# Mutating a helical minibinder against CTP pyrophosphohydrolase

The binder covered a patch of CTP pyrophosphohydrolase rich in proline, leucine and isoleucine, spread over helices, loops and neighbouring strands and bordered by charged side chains.

Target sequence: MKMIEVVAAIIERDGKILLAQRPAQSDQAGLWEFAGGKVEPDESQRQALVRELREELGIEATVGEYVASHQREVSGRIIHLHAWHVPDFHGTLQAHEHQALVWCSPEEALQYPLAPADIPLLEAFMALRAARPAD

Starting binder, 65 residues: SLPPKEEAEFRQGLAVLRMYIREIEEARREAEAGDREALILYPIYRRAARRYAAKVMERYRRAQQ

Folding the sequences together gives this model.
Amino acid sequence: MKMIEVVAAIIERDGKILLAQRPAQSDQAGLWEFAGGKVEPDESQRQALVRELREELGIEATVGEYVASHQREVSGRIIHLHAWHVPDFHGTLQAHEHQALVWCSPEEALQYPLAPADIPLLEAFMALRAARPAD
Amino acid sequence: SLPPKEEAEFRQGLAVLRMYIREIEEARREAEAGDREALILYPIYRRAARRYAAKVMERYRRAQQ
Repeated sequence: MKMIEVVAAIIERDGKILLAQRPAQSDQAGLWEFAGGKVEPDESQRQALVRELREELGIEATVGEYVASHQREVSGRIIHLHAWHVPDFHGTLQAHEHQALVWCSPEEALQYPLAPADIPLLEAFMALRAARPAD
Repeated sequence: SLPPKEEAEFRQGLAVLRMYIREIEEARREAEAGDREALILYPIYRRAARRYAAKVMERYRRAQQ
């Protein structure tokens, strides 16, 4: 039994979040997701997310609070997906691997054809924001 | 009966819905077997599928007029 740790970033700016369209030559091509990737040996989830966002989007991210996780068994392996809030970043967004990037509200993001694995992550993020009475 | 671009968009929408239905069915089976994460995921997937189905059908109606 092998567990693969994967991280995903809910990047927020000015009340909007960033969705990234999966590459044309990939599984689930054309669906929208939160950018991220596998955690490599000897790095933390936060470090993996910073590295992945640099590689995929060309940005230097500030990783904030943990949002949610879930596990799925796929082909005899367990994929453990972790979502982190990214409240800030430096640099100019570049779609190095993705077909497109879009900024939208969390409510608008539900209207995009999201990859199935990312739907519960978005729902968890929205629930956390709704539980904060300051807004 | 739809123009080619709108027909392609409708077919893509149906393909996404088909993926969501597979996730719902898998989550239902796992929940029935006692999987706690599946119990949480099942209603989430159902809501997502309902929202997206409404959007696909709205686009289809607009494309016919």

Nothing was measured at the bench: all structures and outcomes were computed. Each round mutated the template, meaning the best design so far. Residues belong to the binder unless marked as the target's.

## Round 1: Leu41 to His, Ala53 to Gly

These helix 2 mutations gave a large predicted gain and entered the template. Leu41 had touched target Pro120, while His41 also reached target His70. Position 53 had no lasting contact either way. Tyr45 gained packing against target Pro116 and Ile119 and a hydrogen bond to that proline's backbone, while Glu26 and Glu37 lost their contacts. Better seating of the tyrosine may explain the gain, though neither mutation can be credited alone.

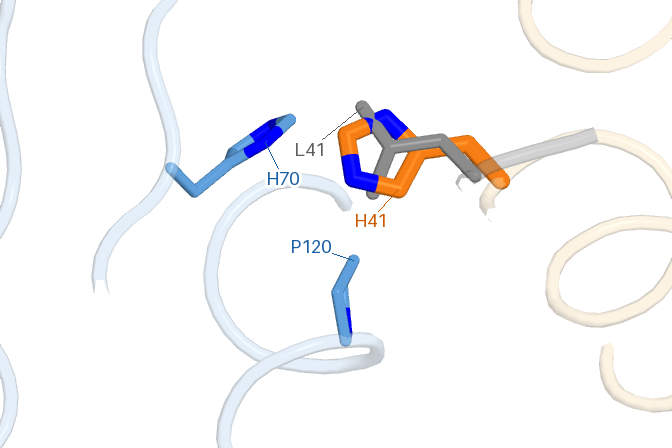
Leu41 to His, with the old side chain gray, the new one orange, and target His70 and Pro120 blue. Here and below, any dashes link polar atoms that lie close in one sampled model; only those that persist from model to model count as bonds in the text.

## Round 2: Glu37 to Thr, Tyr52 to Leu

Predicted affinity was far lower, and no reliable complex emerged. Glu37 had no stable contact, but Tyr52 had rested on target Tyr112 and Pro113. Leucine may cover that loop less well than a flat ring.

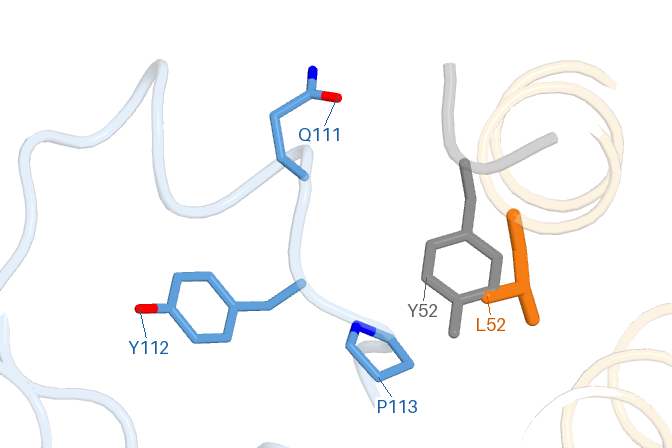
Tyr52 to Leu beside target Gln111, Tyr112 and Pro113.

## Round 3: Glu23 to Asp, His41 to Glu

The result was a large predicted loss, with the binder's placement uncertain. Glu23 had formed a salt bridge with target Arg72, which the shorter aspartate might not reach. Glu41 put a charge where histidine had met target His70 and Pro120.

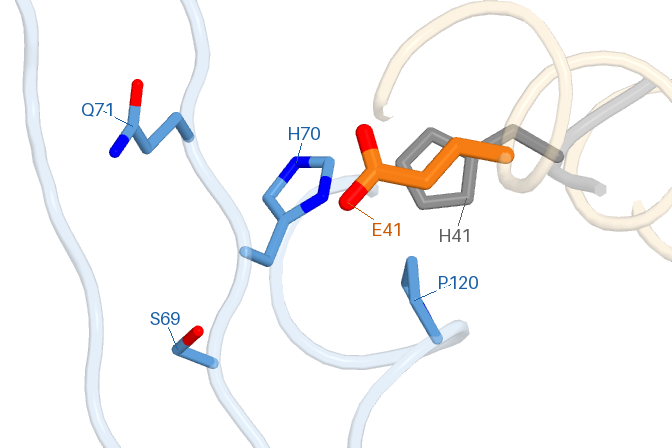
His41 to Glu near target His70 and Pro120.

## Round 4: Val16 to Ala, Arg51 to Leu

Predicted affinity hardly moved, so the template stayed. Ala16 only grazed target Leu31 and Pro113, where valine had packed. Leu51 kept arginine's contact with target Leu110 but lost the salt bridge to target Glu123, suggesting that this bridge was dispensable.

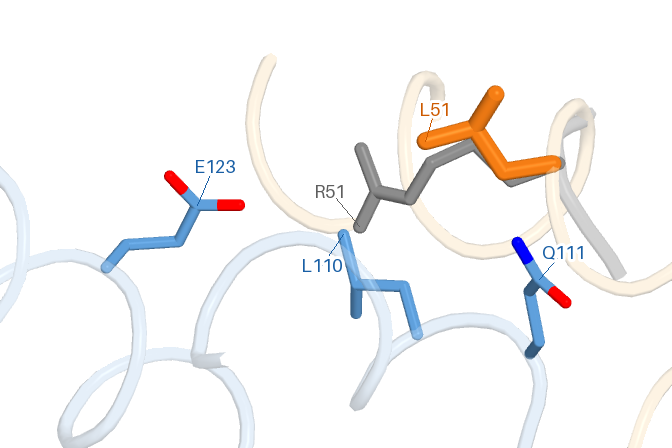
Arg51 to Leu with target Leu110, Gln111 and Glu123.

## Round 5: Glu37 to Asp, Lys55 to Arg

This variant was predicted to bind far more weakly and could not be placed reliably. Both mutations preserved charge, and only Lys55 had held a steady contact, with target Gln111. The contacts do not explain so large an effect.

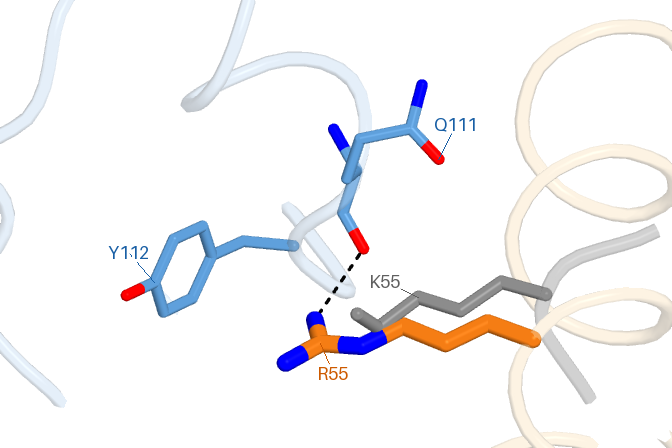
Lys55 to Arg beside target Gln111 and Tyr112.

## Round 6: Ile44 to Arg, Ala48 to Phe

A large predicted loss followed, leaving no trustworthy binding geometry. Both original residues had touched target Ile119, with Ile44 also against target Pro120 and Glu123. Two larger side chains, one of them charged, probably crowded this close-fitting area.

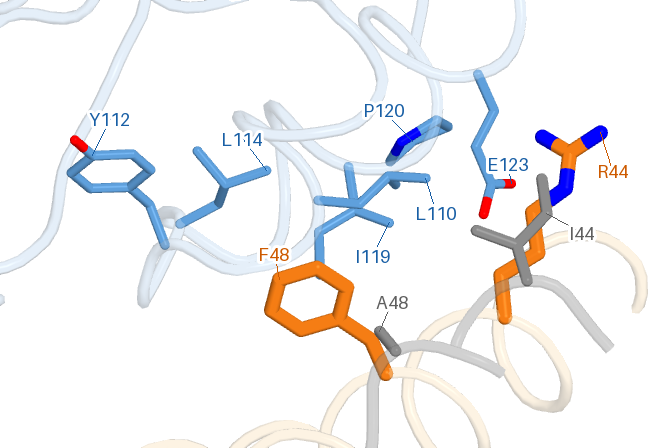
Ile44 to Arg and Ala48 to Phe around target Leu110, Leu114, Ile119, Pro120 and Glu123.

## Round 7: Glu37 to Asp, Arg47 to Lys

Modelled affinity fell sharply, and the complex was uncertain. Lysine might have weakened the salt bridge from position 47 to target Glu123. However, Glu37 to Asp was shared with round 5, which casts suspicion on it despite the lack of a contact to lose.

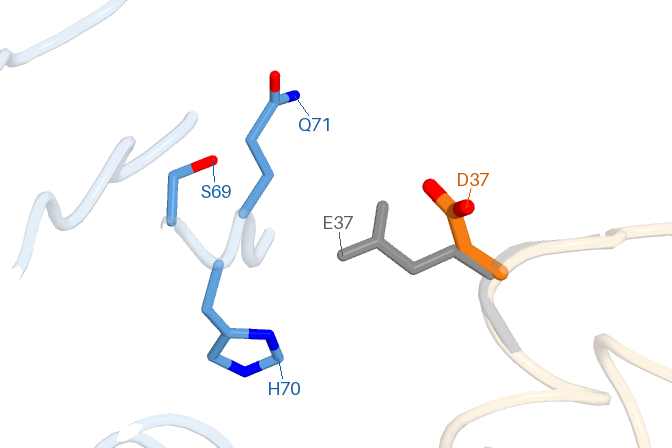
Glu37 to Asp, overlaid on the template's pose, near target Ser69, His70 and Gln71.

## Round 8: Glu23 to Asp, Ile44 to Arg

The pair was predicted to bind much more weakly, with no dependable placement. It shortened the acid facing target Arg72 and put a charge by target Ile119 and Pro120. Either could have been responsible.

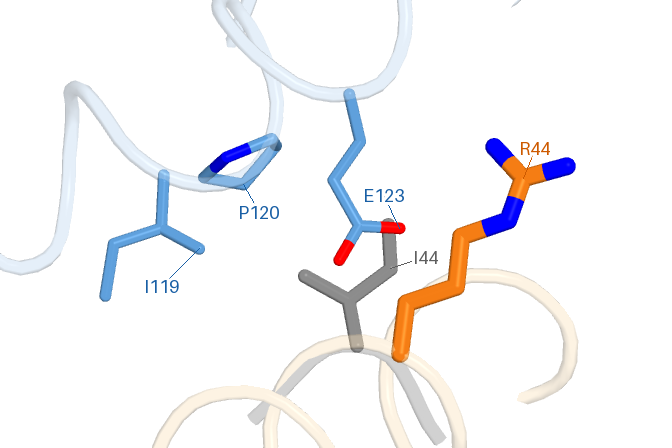
Ile44 to Arg, overlaid on the template's pose, with target Ile119, Pro120 and Glu123.

## Round 9: His41 to Glu, Ile44 to Arg

Predicted affinity was again far lower, and the binding mode was unresolved. Both original side chains had leaned on target Pro120, whose nonpolar ring would presumably offer charged groups little compensation for shedding water.

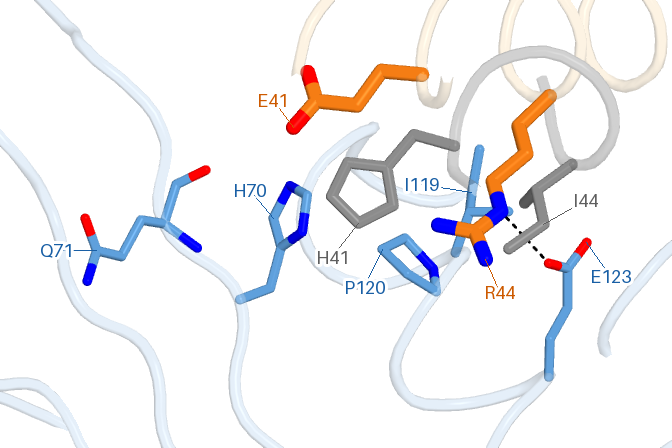
His41 to Glu and Ile44 to Arg near target His70, Ile119, Pro120 and Glu123.

## Round 10: Met19 to Glu, Lys55 to Ser

These mutations produced a large predicted loss and no credible complex. Met19 had lain against target Leu31 and Pro116, a nonpolar site likely to disfavor a carboxylate. Serine may also have weakened helix 2 or its contact with target Gln111.

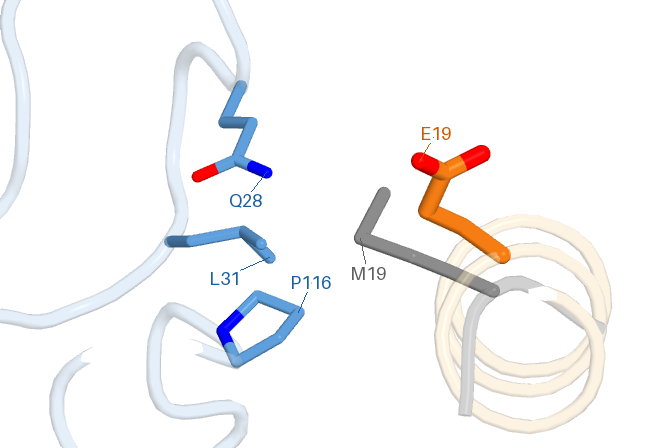
Met19 to Glu, overlaid on the template's pose, with target Gln28, Leu31 and Pro116.

## Round 11: Glu26 to Arg, Lys55 to Ala

This variant was predicted to bind much more tightly and became the template. Ala55 kept the contact with target Gln111, which Tyr52 now also reached. Arg47 and Arg51 gained salt bridges to target Glu107, although Arg51 left target Glu123 and both Val16 and Tyr20 lost some packing.

Unlike the uninvolved Glu26, Arg26 sat near target Arg72, a normally repulsive pairing. The small, helix-favoring alanine therefore seems the likelier contributor, but it was not tested alone.

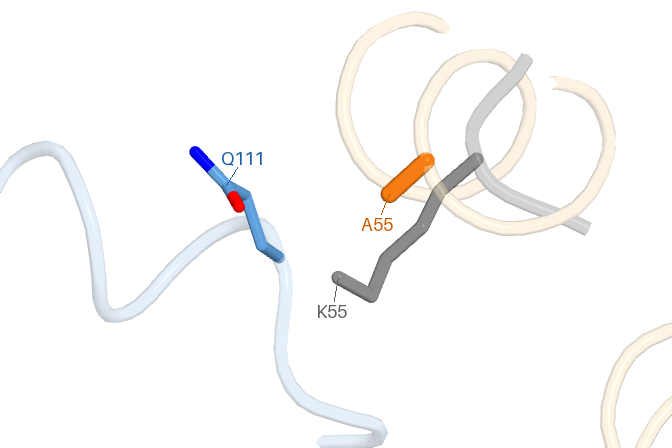
Lys55 to Ala beside target Gln111.

## Round 12: His41 to Leu, Arg51 to Val

Predicted affinity was higher, and both mutations were carried forward. The restored Leu41 kept histidine's contacts with target His70 and Pro120. Val51 still touched target Leu110, and Tyr20 regained target Pro116. Both salt bridges to target Glu107 disappeared, so nonpolar packing apparently mattered more here.

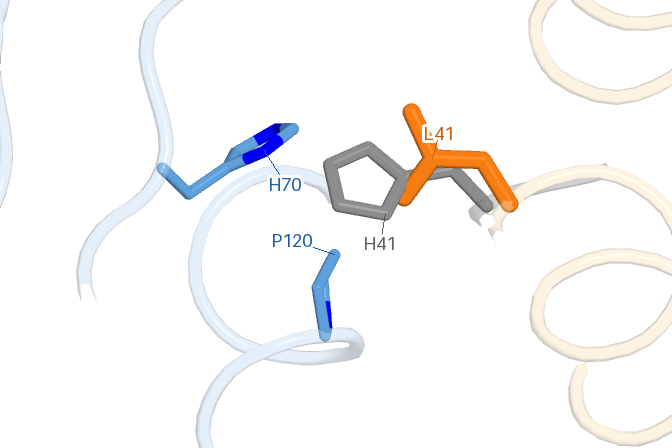
His41 to Leu against target His70 and Pro120.

## Round 13: Arg26 to Glu, Pro43 to Met

Predicted binding was essentially unchanged, and the template was retained. Glu26 removed the like charge near target Arg72 without forming a lasting bridge, and position 43 stayed off the interface. This suggests that Arg26 was not essential to the gain in round 11.

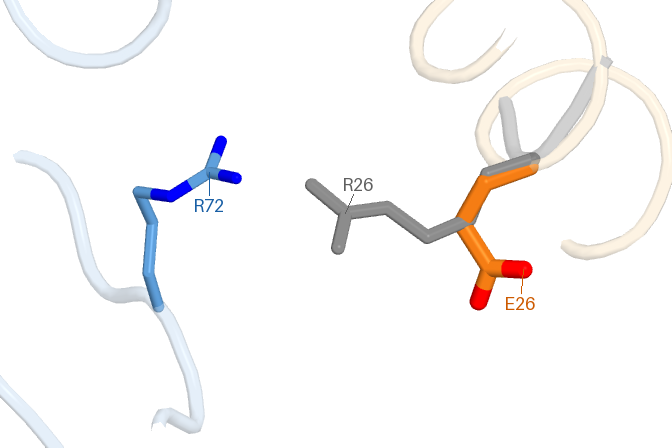
Arg26 to Glu near target Arg72.

## Round 14: Arg26 to Glu, Ile44 to Arg

This combination gave a predicted loss. Ile44 had touched target Ile119 and Glu123, whereas Arg44 lay against target Glu123 and Ala124, and Arg47 lost its salt bridge. Since Glu26 was tolerated in round 13, Arg44 was the probable cause.

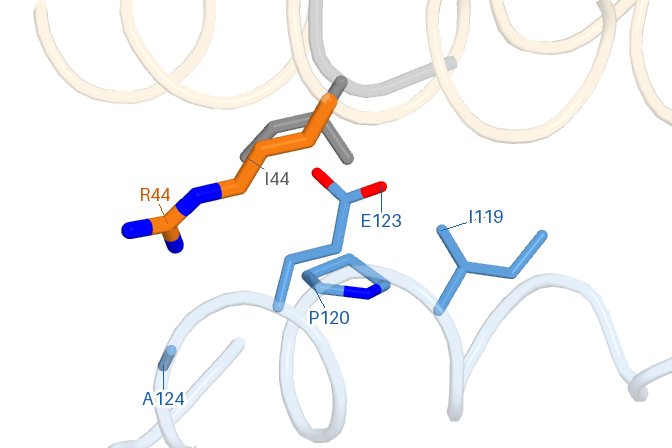
Ile44 to Arg with target Ile119, Pro120, Glu123 and Ala124.

## Round 15: Arg47 to Lys, Val51 to Arg

Computed affinity stayed about level, so neither mutation was kept. Lys47 preserved the bridge to target Glu123, and both new residues paired with target Glu107 and touched target Leu110. The extra salt bridges brought no evident benefit, perhaps because water competes for surface charges.

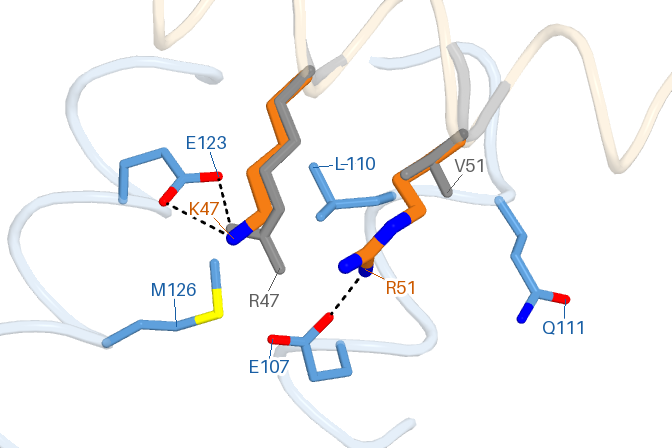
Arg47 to Lys and Val51 to Arg among target Glu107, Leu110 and Glu123.

## Round 16: Tyr20 to Gln, Val51 to Ile

The variant was predicted to bind more weakly. Gln20 still touched target Ile119 but lost tyrosine's packing on target Pro116 and its hydrogen bond to the backbone of target Leu114. Ile44 and Tyr45 also lost some packing. Ile51 kept valine's contact with target Leu110, making the missing tyrosine the likelier explanation.

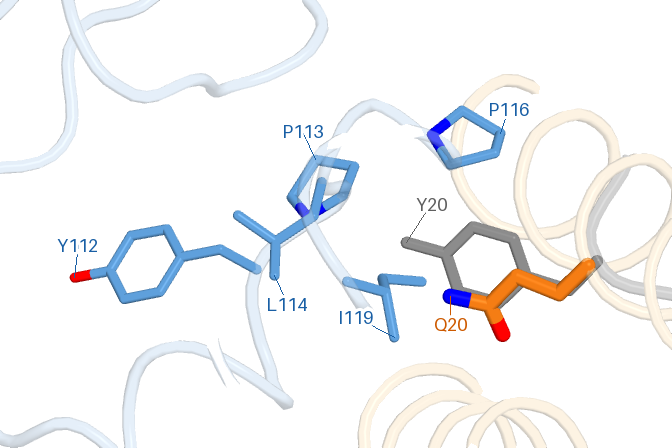
Tyr20 to Gln near target Leu114, Pro116 and Ile119.

## Round 17: Gln12 to Arg, Tyr45 to Asn

The predicted loss was large, and the binder shifted. Neither new residue held a stable contact. Gln12 had merely brushed target Ala29 and Gly30, while Tyr45 had covered target Pro116, Ile119 and Pro120 and made a backbone hydrogen bond. Removing that ring probably cost an anchor.

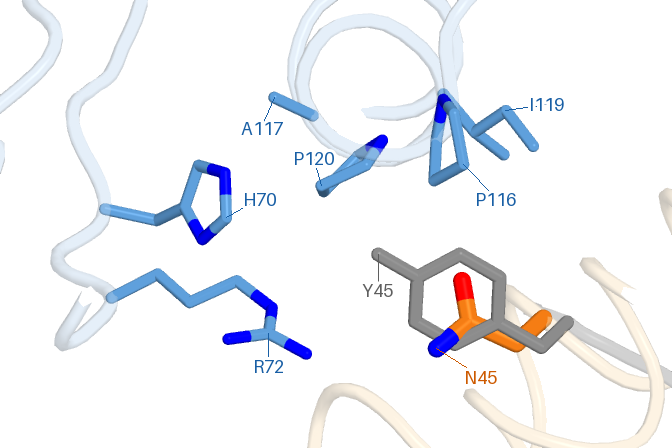
Tyr45 to Asn with target Pro116, Ala117, Ile119 and Pro120.

## The resulting design

The round 12 template ranked best overall, with a confidently modelled interface and far higher predicted affinity than the start. Its net mutations were Glu26 to Arg, Arg51 to Val, Ala53 to Gly and Lys55 to Ala.

Final sequence: SLPPKEEAEFRQGLAVLRMYIREIERARREAEAGDREALILYPIYRRAARVYGAAVMERYRRAQQ

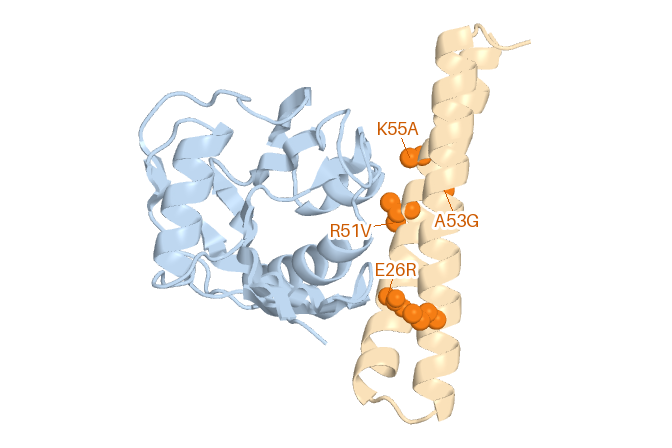
The final complex, with the target pale blue, the binder pale orange and side chains that differ from the start as orange spheres.

## What this target wants

Because mutations came in pairs, preferences at single positions are inferences. The predictions favor tyrosines at 20 and 45, which combined packing on target Pro116 and Ile119 with hydrogen bonds to the target backbone. Around them, they favor nonpolar Met19, Leu41 and Ile44, small Ala48 and Ala55, and aromatic Tyr52. At the edges, they favor Glu23 opposite target Arg72 and a positive residue at 47 opposite target Glu123. Position 51 accepted varied side chains that touched target Leu110.

The predictions argue against charges at 19, 41 or 44, bulk at 48, shortening Glu23 and removing the interface tyrosines. Glu37 is also best left alone, since every variant that changed it showed a large predicted loss, although its contacts did not reveal why.